Minibinder variants against a Serpentinimonas hemolysin activation/secretion protein

The target was the hemolysin activation/secretion protein from Serpentinimonas: MQKRYLMAALLGLSMIGFNAHAHGAPKAQHGGVVQVAADLGFELVARGAQAQIFVDDHGKPANVSQMTGQLTVLQGATRTQGALAPAGPNMLQANVQLAPGARAVATINRPNQPAITVRFVVK

The starting design was an 88-residue minibinder: SLEEELMKLAEKVAKMDVEEIMEFFKEEFKKLGIPGFTKEDAIDELKRLINFIIWNFLGPERSEEDRKKAKEVAKRLEEKVEEIEKLQ

The predicted pose of the binder on its target:
């Protein structure tokens, strides 16, 4: 019994995902999806063949110059990945495409600090 | 929870050999009324399980112990994908 609805769920009818419907989250500034991690705000924005993450530090642009990482984009059986690197003021960019409903996992590294993991459901 | 049950399924499949995996998914497709079954279908289902683990079990809310176990399951599933990809 349980196995049959599990296979339907696996085939993508209904995947359970992280939902950060947090009160007090920063507003989107660039039309993307905002998540909070490590006391910073992260806004994921789709830009064609690229994904951008804007980083906010308590209402101010965060210094991203020392940040690096990976963006992993999951959709059904597909997984794509790209390096996150500074590409503008308070912005990290990766050469991966974001489609609506995709699940994106950003792992961001900073010198002498724990890695930041933040998850987004692309709108 | 559905997350826990899907993780148990991933663990079960990770312990199977390639022939068992192929037969398992073939039977599940048959039960769901999905016609035809190919090695590419098996590969896709394994990749869906791997993506499920990455999304639900490797985040910072999980203990290091739980993340390590989940990574080992995902690695085993990746190895099965590679084995099936080599079939002719």
């Amino acid at each position: 019994m349980q196995k049959r609805y599990l296979m339907a769920a696996l085939l993508g009818l209904s995947m359970i995902g992280f939902n950060a419907h947090a009160h007090g989250a920063p507003k989107a500034q660039h039309g993307g999806v905002v998540q909070v991690a490590a006391d910073l705000g992260f806004e994921l924005v789709a830009r064609g063949a690229q994904a951008q993450i804007f980083v906010d530090d308590h209402g101010k642009p965060a210094n991203v110059s020392q940040m690096t990482g990976q963006l992993t984009v999951l959709q059904g059986a597909t997984r794509t990945q790209g390096a996150l690197a500074p590409a503008g003021p308070n912005m990290l960019q990766a050469n991966v495409q974001l489609a609506p409903g995709a699940r994106a996992v950003a792992t961001i590294n900073r010198p002498n600090q724990p890695a930041i993991t933040v998850r987004f459901v692309v709108k | 929870s559905l997350e826990e049950e899907l993780m148990k399924l991933a663990e079960k499949v990770a312990k199977m050999d390639v022939e068992e995996i192929m037969e398992f998914f073939k039977e599940e497709f048959k039960k769901l009324g999905i016609p035809g079954f190919t090695k590419e279908d098996a590969i896709d289902e394994l990749k869906r399980l791997i993506n499920f683990i990455i999304w639900n079990f490797l985040g910072p809310e999980r203990s290091e112990e739980d993340r390590k176990k989940a990574k080992e399951v995902a690695k085993r599933l990746e190895e099965k994908v590679e084995e099936i990809e080599k079939l002719q």

All structures and binding effects here were model predictions, and experiments might show otherwise.

With aspartate in place of both Glu5 and Asn51 of the binder, one would have expected much weaker binding than from the starting design, which served as the template. The variant could not be placed reliably on the target. Glu5 had rested against target Leu6, while Asn51 had touched target Leu74 and hydrogen-bonded to the backbone of Gly76 and Thr78. Aspartate lacks the amide donor of asparagine, a plausible cause, although neither replacement was tested alone.

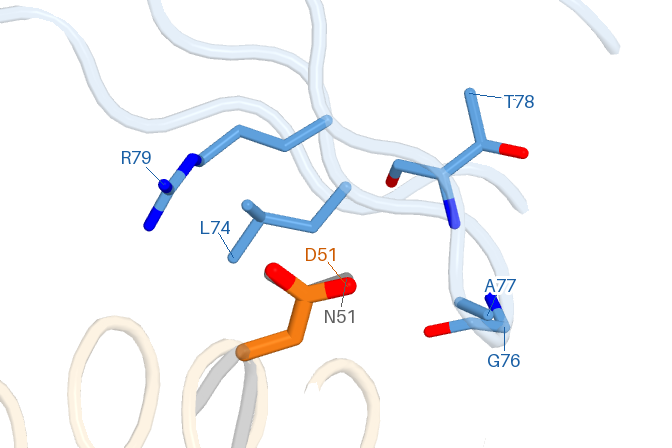
Aspartate (orange) in place of binder Asn51 (gray), overlaid on the template's pose, with target Leu74, Gly76 and Thr78 (blue). Each close-up shows one of several predicted models, with close polar atoms joined by dashes; the text counts only contacts that most of the models share.

Predicted binding with threonine in place of binder Asp44 and methionine in place of Glu45 was about unchanged. In the binder's third helix, Met45 reached target Leu10 as well as Leu11, but Thr44 only grazed target Ala77, against which aspartate had packed. A small gain and a small loss may have cancelled. The template was kept.

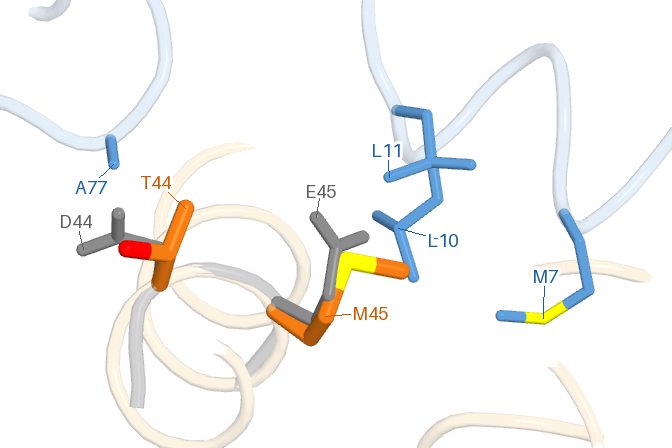
Threonine and methionine in place of binder Asp44 and Glu45, with target Leu10, Leu11 and Ala77.

With alanine in place of binder Lys47 and glutamine in place of Arg48, computed affinity was far lower than the template's, and no dependable complex emerged. Both original side chains had lain against target Ala77, and Arg48 had also covered target Leu10 and Leu11. Lysine and arginine have long nonpolar stems, so shortening them probably cost packing as well as charge.

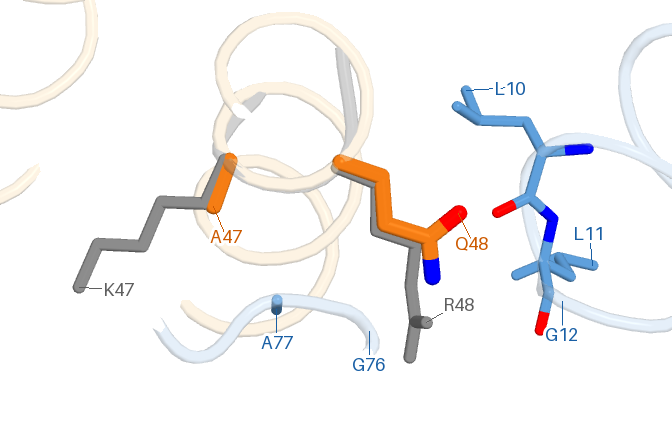
Alanine and glutamine in place of binder Lys47 and Arg48, overlaid on the template's pose, with target Leu10, Leu11 and Ala77.

For the variant with glycine in place of binder Arg48, aspartate in place of Asn56 and lysine in place of Arg76, predicted affinity fell steeply. Its position on the target was uncertain. Arg76 had made no lasting contact and Asn56 had only brushed target Arg119, making Arg48 the most obvious suspect. Glycine would remove its packing and could also loosen the helix.

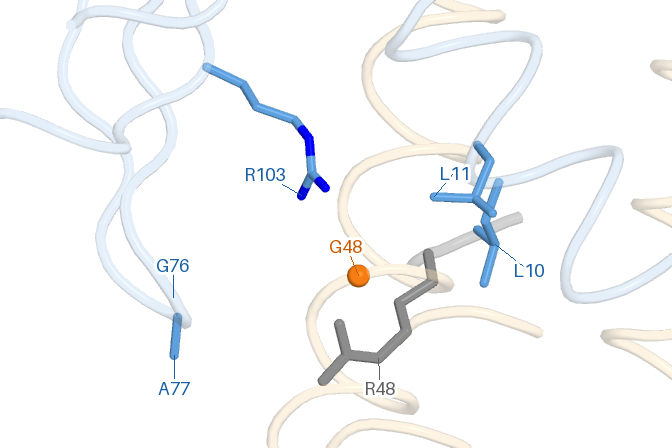
Glycine in place of binder Arg48, with target Leu10, Leu11 and Ala77.

Next came glutamate in place of binder Asp44 and leucine in place of Asn56. Modelled affinity worsened greatly, and no binding mode could be trusted. The original contacts, Asp44 against target Ala77 and Asn56 faintly against target Arg119, were too modest to explain so large a loss.

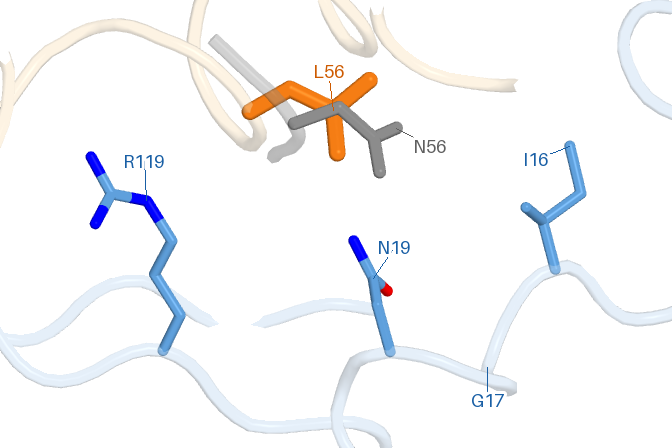
Leucine in place of binder Asn56, with target Ile16, Gly17 and Arg119.

Glutamate in place of binder Leu2, with aspartate in place of Glu78, seemed to enhance affinity in the prediction. Position 2, in the first helix, exchanged target Ala9 for Ile16, while position 78, in the fourth, kept its salt bridge to target Arg79. The target loop around Ile16 also now met the third helix: binder Asn56 hydrogen-bonded to the backbone of target Ile16 and Phe18, and binder Trp55 to that of Phe18. Engaging this loop may have produced the gain, though neither replacement could be credited separately. The variant became the template.

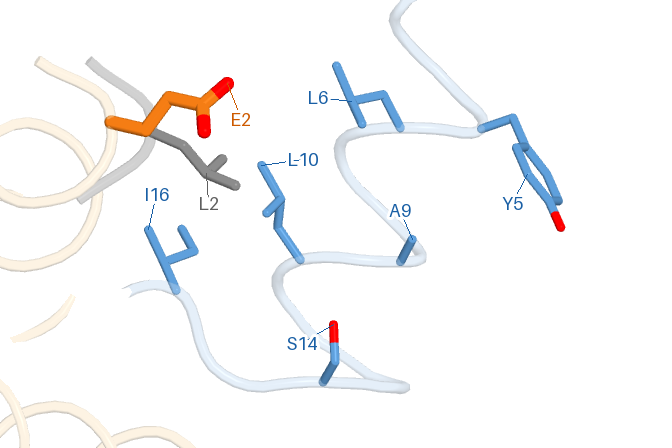
Glutamate in place of binder Leu2, with target Ala9 and Ile16.

With serine in place of binder Asp17, valine in place of Leu46 and phenylalanine in place of Trp55, the variant was expected to bind more weakly than the new template. Positions 17 and 46 had no steady target contact before or after. Phe55 stayed against target Leu74, Arg103, Val105 and Arg119, but lost Gly17, Ala20 and the hydrogen bond to Phe18. Its smaller ring lacks tryptophan's NH donor, which could explain the loss, although effects within the binder were also possible.

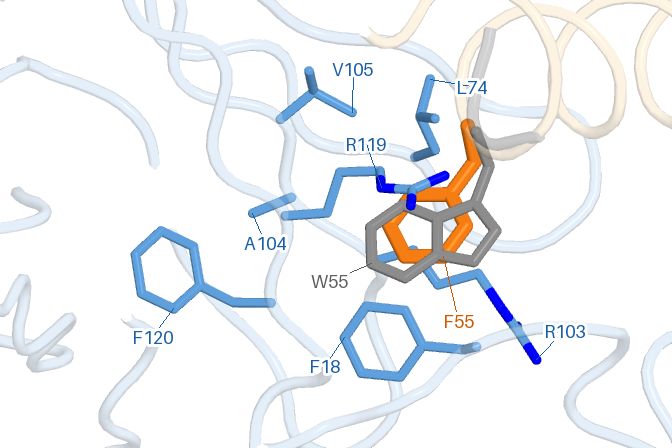
Phenylalanine in place of binder Trp55, with target Phe18, Leu74 and Val105.

With glutamate in place of binder Lys31 and phenylalanine in place of Trp55, predicted binding was sharply reduced. Glu31 made a backbone hydrogen bond to target Arg4, which lysine had scarcely reached, and binder Glu28 gained contact with target Lys3. These additions apparently did not offset the loss of the hydrogen bond to target Phe18 and of the salt bridge between binder Asp78 and target Arg79.

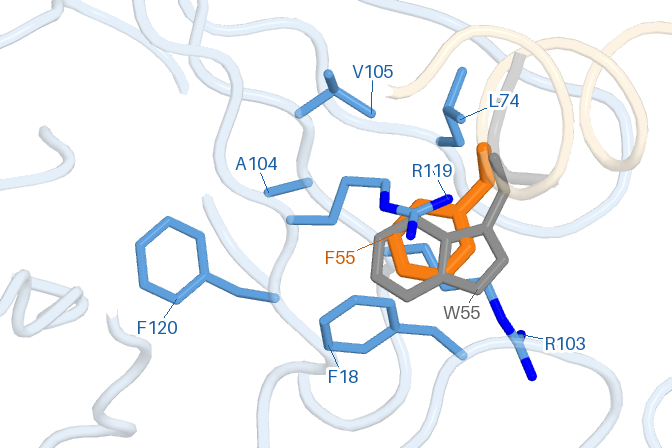
Phenylalanine in place of binder Trp55, with target Phe18, Arg103 and Arg119.

With methionine in place of binder Glu45 and phenylalanine in place of Trp55, computed affinity was lower than the template's. Met45 settled against target Leu10 and Leu11, and binder Arg48 gained a hydrogen bond to the backbone of that Leu11. However, Phe55 lost target Phe18 altogether, binder Asp44 and Asp78 lost their partners, and binder Lys12 came near the like-charged target Lys3. The losses seemingly outweighed the added packing.

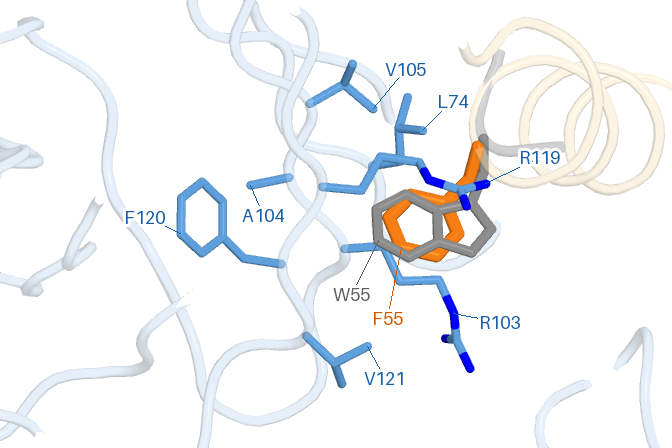
Phenylalanine in place of binder Trp55, with target Leu74, Val105 and Val121.

For the variant with tyrosine in place of both binder Glu3 and Glu45, and asparagine in place of Arg48, predicted affinity dropped a long way. No convincing complex was found. The glutamates had made only glancing contacts, whereas Arg48 had leaned on target Ala77. Either the shorter side chain at position 48 or crowding by the new rings could have been responsible.

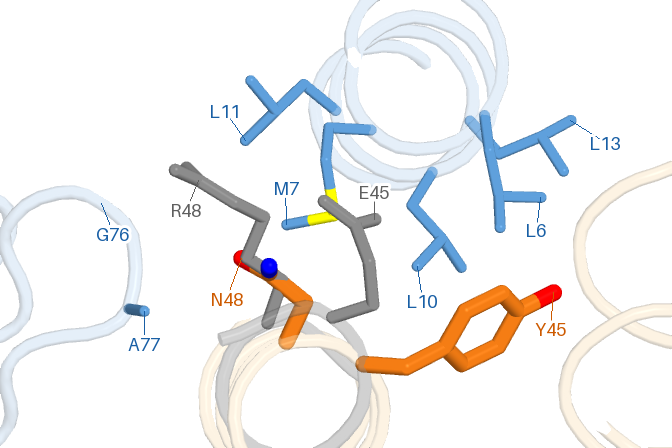
Tyrosine and asparagine in place of binder Glu45 and Arg48, with target Leu10, Leu11 and Ala77.

Another variant carried phenylalanine in place of binder Trp55 and aspartate in place of Asn56. Modelled affinity worsened markedly. The hydrogen bonds to the backbone of target Ile16 and Phe18 disappeared, leaving Asp56 just within reach of target Arg119. The binder also shifted, and its Asp78 salt bridge broke. Neither new side chain normally donates a hydrogen bond, which probably released the target loop.

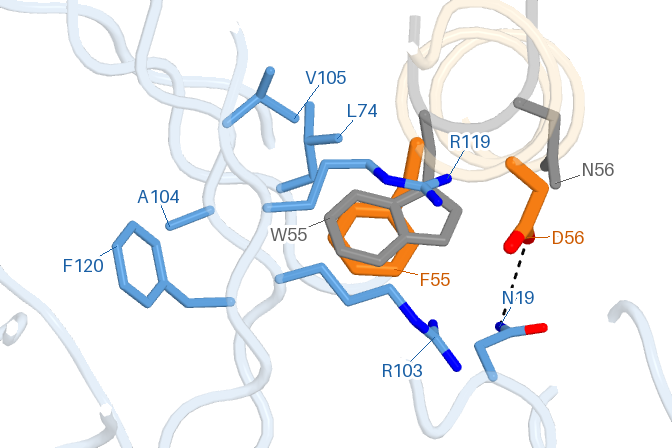
Phenylalanine and aspartate in place of binder Trp55 and Asn56, with target Asn19, Leu74 and Arg119.

Valine in place of binder Leu32, with phenylalanine in place of Arg48, seemed to diminish predicted affinity severely. Leu32, in the second helix, had touched target Arg4 and Ala8, and the shorter valine held neither. Phe48 left target Ala77 for Met7, Ala8, Leu11 and Gly76 as the binder moved. New nonpolar contacts were apparently no substitute for the original arrangement.

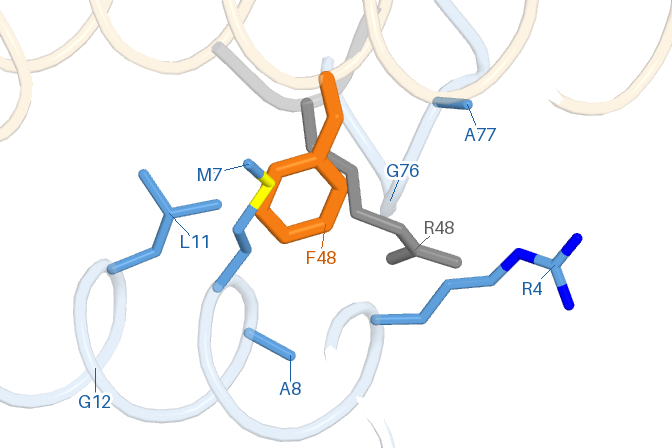
Phenylalanine in place of binder Arg48, with target Met7, Ala8, Leu11 and Gly76.

With leucine in place of binder Glu2, tyrosine in place of Arg48 and glutamate in place of Asn56, one would have expected far weaker binding. The binder was displaced, though Tyr48 still met target Gly76 and Ala77. Leu2 lost target Ile16 and only skimmed Leu10, while Glu56 traded the loop hydrogen bonds for a backbone bond to target Arg119. Losing both holds on the loop was a likely contributor.

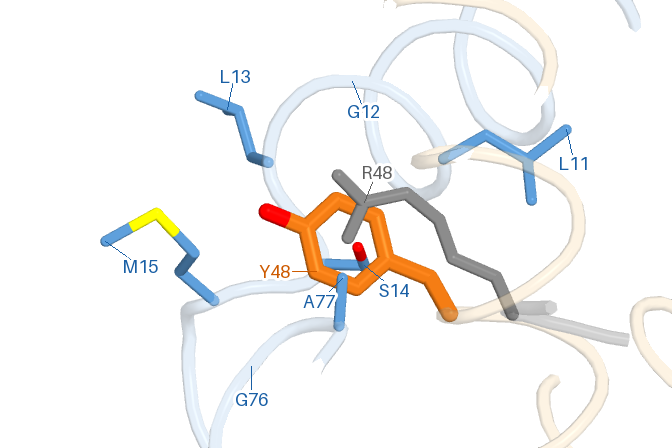
Tyrosine in place of binder Arg48, with target Gly76 and Ala77.

With glutamate in place of binder Asp44, methionine in place of Lys47 and glutamine in place of Leu58, predicted binding was greatly reduced, and the binder found no reliable seat. Asp44 and Lys47 had both touched target Ala77, whereas Leu58 sat in a loop without a steady target partner. The fit around Ala77 may have suffered, but the contacts did not settle the cause.

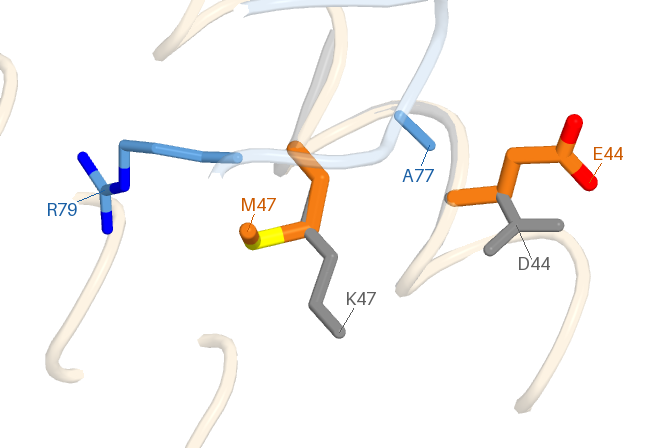
Glutamate and methionine in place of binder Asp44 and Lys47, overlaid on the template's pose, with target Ala77 and Arg79.

With phenylalanine in place of binder Trp55 and glutamate in place of Asp78, computed affinity was much lower than the template's. Glu78 preserved the salt bridge to target Arg79, while Phe55 touched target Phe18 without hydrogen-bonding to it. This again pointed toward the missing indole, although restoring the longer acid at position 78 could also have mattered.

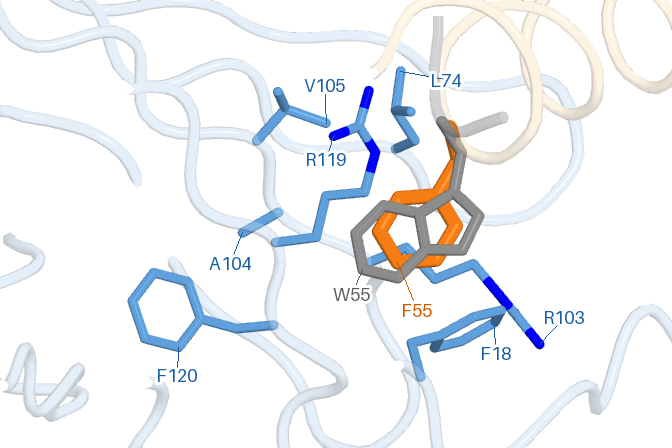
Phenylalanine in place of binder Trp55, with target Phe18, Arg119 and Phe120.

For the variant with lysine in place of binder Arg48 and glycine in place of Asn51, predicted affinity fell heavily, with no trustworthy complex. Glycine could not reproduce the amide's hydrogen bonds to target Gly76 and Thr78, and it tends to destabilize helices. Keeping a positive charge at position 48 was not enough, though lysine's own effect remained unknown.

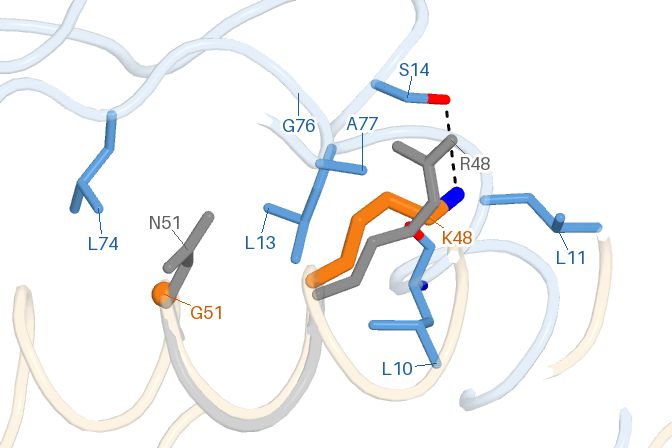
Lysine and glycine in place of binder Arg48 and Asn51, with target Leu74, Gly76 and Ala77.

Methionine in place of binder Glu45 was then paired with proline in place of Asp78. Modelled affinity worsened drastically, and the binding geometry was unresolved. Since Met45 had been tolerated alongside Thr44, proline was the likelier cause. It could not form the salt bridge to target Arg79 and would be expected to distort the fourth helix.

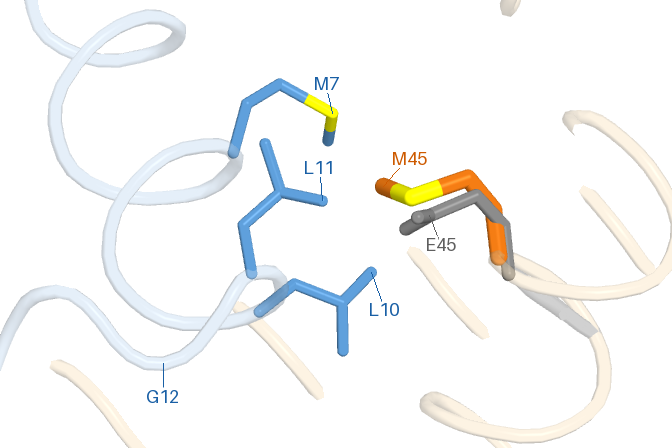
Methionine in place of binder Glu45, with target Met7, Leu10 and Leu11.

Glutamate in place of binder Lys31, glutamine in place of Glu40 and methionine in place of Glu45 together seemed to enhance predicted affinity. Where Glu45 had hardly reached target Leu11, the flexible, nonpolar methionine lay against both Leu10 and Leu11. Binder Arg48 gained a hydrogen bond to the target Leu11 backbone, although the binder's Asp78 salt bridge was lost. Glu31 and Gln40 made no steady target contact, so Met45 offered the clearest explanation, but it had given no net gain in earlier combinations and its companions may have helped. All three replacements entered the template.

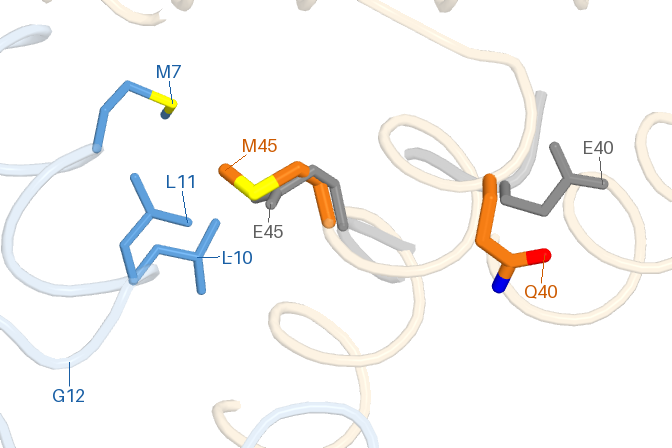
Glutamine and methionine in place of binder Glu40 and Glu45, with target Leu10 and Leu11.

With phenylalanine in place of binder Trp55 and aspartate in place of Asn56, the variant was expected to bind far more weakly than this updated template. Both hydrogen bonds to the target Phe18 backbone vanished, and Asp56 lost the contact with target Gly17. Phe55 kept most of the other packing, suggesting again that an aromatic ring alone did not secure the loop.

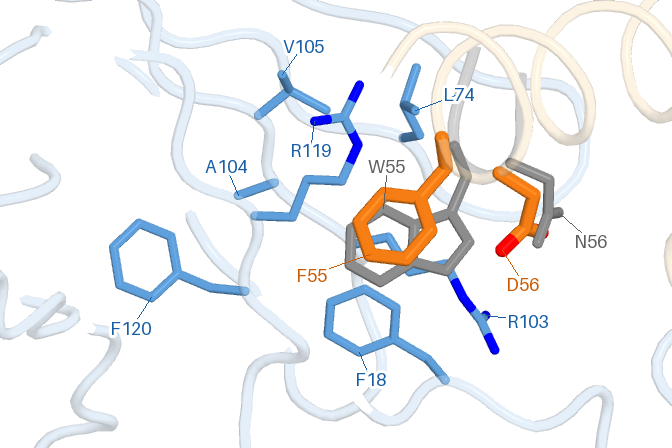
Phenylalanine and aspartate in place of binder Trp55 and Asn56, with target Phe18, Leu74 and Arg119.

The best design, predicted to bind far better than the start and with a confidently modelled interface, carried Glu2, Glu31, Gln40, Met45 and Asp78: SEEEELMKLAEKVAKMDVEEIMEFFKEEFKELGIPGFTKQDAIDMLKRLINFIIWNFLGPERSEEDRKKAKEVAKRLDEKVEEIEKLQ

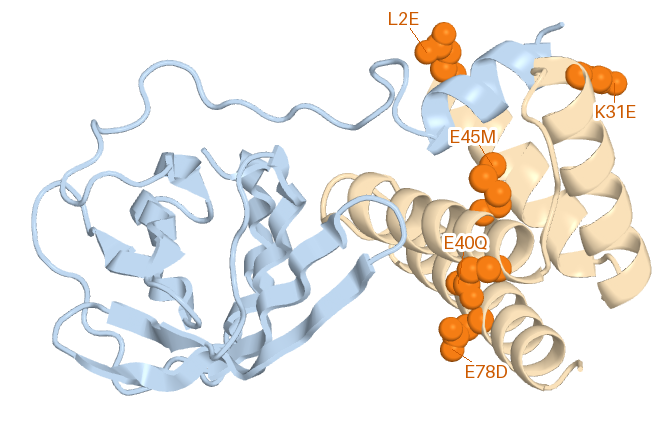
The final complex, with the target pale blue, the binder pale orange and side chains that differ from the start as orange spheres.

Overall, the predictions favored a binder anchored by its third helix. Tryptophan suited position 55, covering target Leu74, Arg103, Val105, Arg119 and Val121 while hydrogen-bonding to the Phe18 backbone. Asparagines at binder positions 51 and 56 supplied neutral amides for the target backbone at Gly76, Thr78 and Phe18. Binder Arg48 spanned target Leu10, Leu11 and Ala77, supported by binder Met45 on the leucines and by binder Asp44 and Lys47 on the alanine. Outside that helix, binder Glu2 beside target Ile16 accompanied a gain, whereas the salt bridge to target Arg79 appeared dispensable.

The predictions disfavored variants that replaced binder Arg48, Asn51 or Asn56, reduced Trp55 to phenylalanine, lengthened Asp44 to glutamate, or put glycine or proline into a helix. Because replacements always came in groups, these preferences remained inferences. Together they favored keeping hydrogen-bond donors facing the target's loop backbones and offering nonpolar side chains to its helical leucines.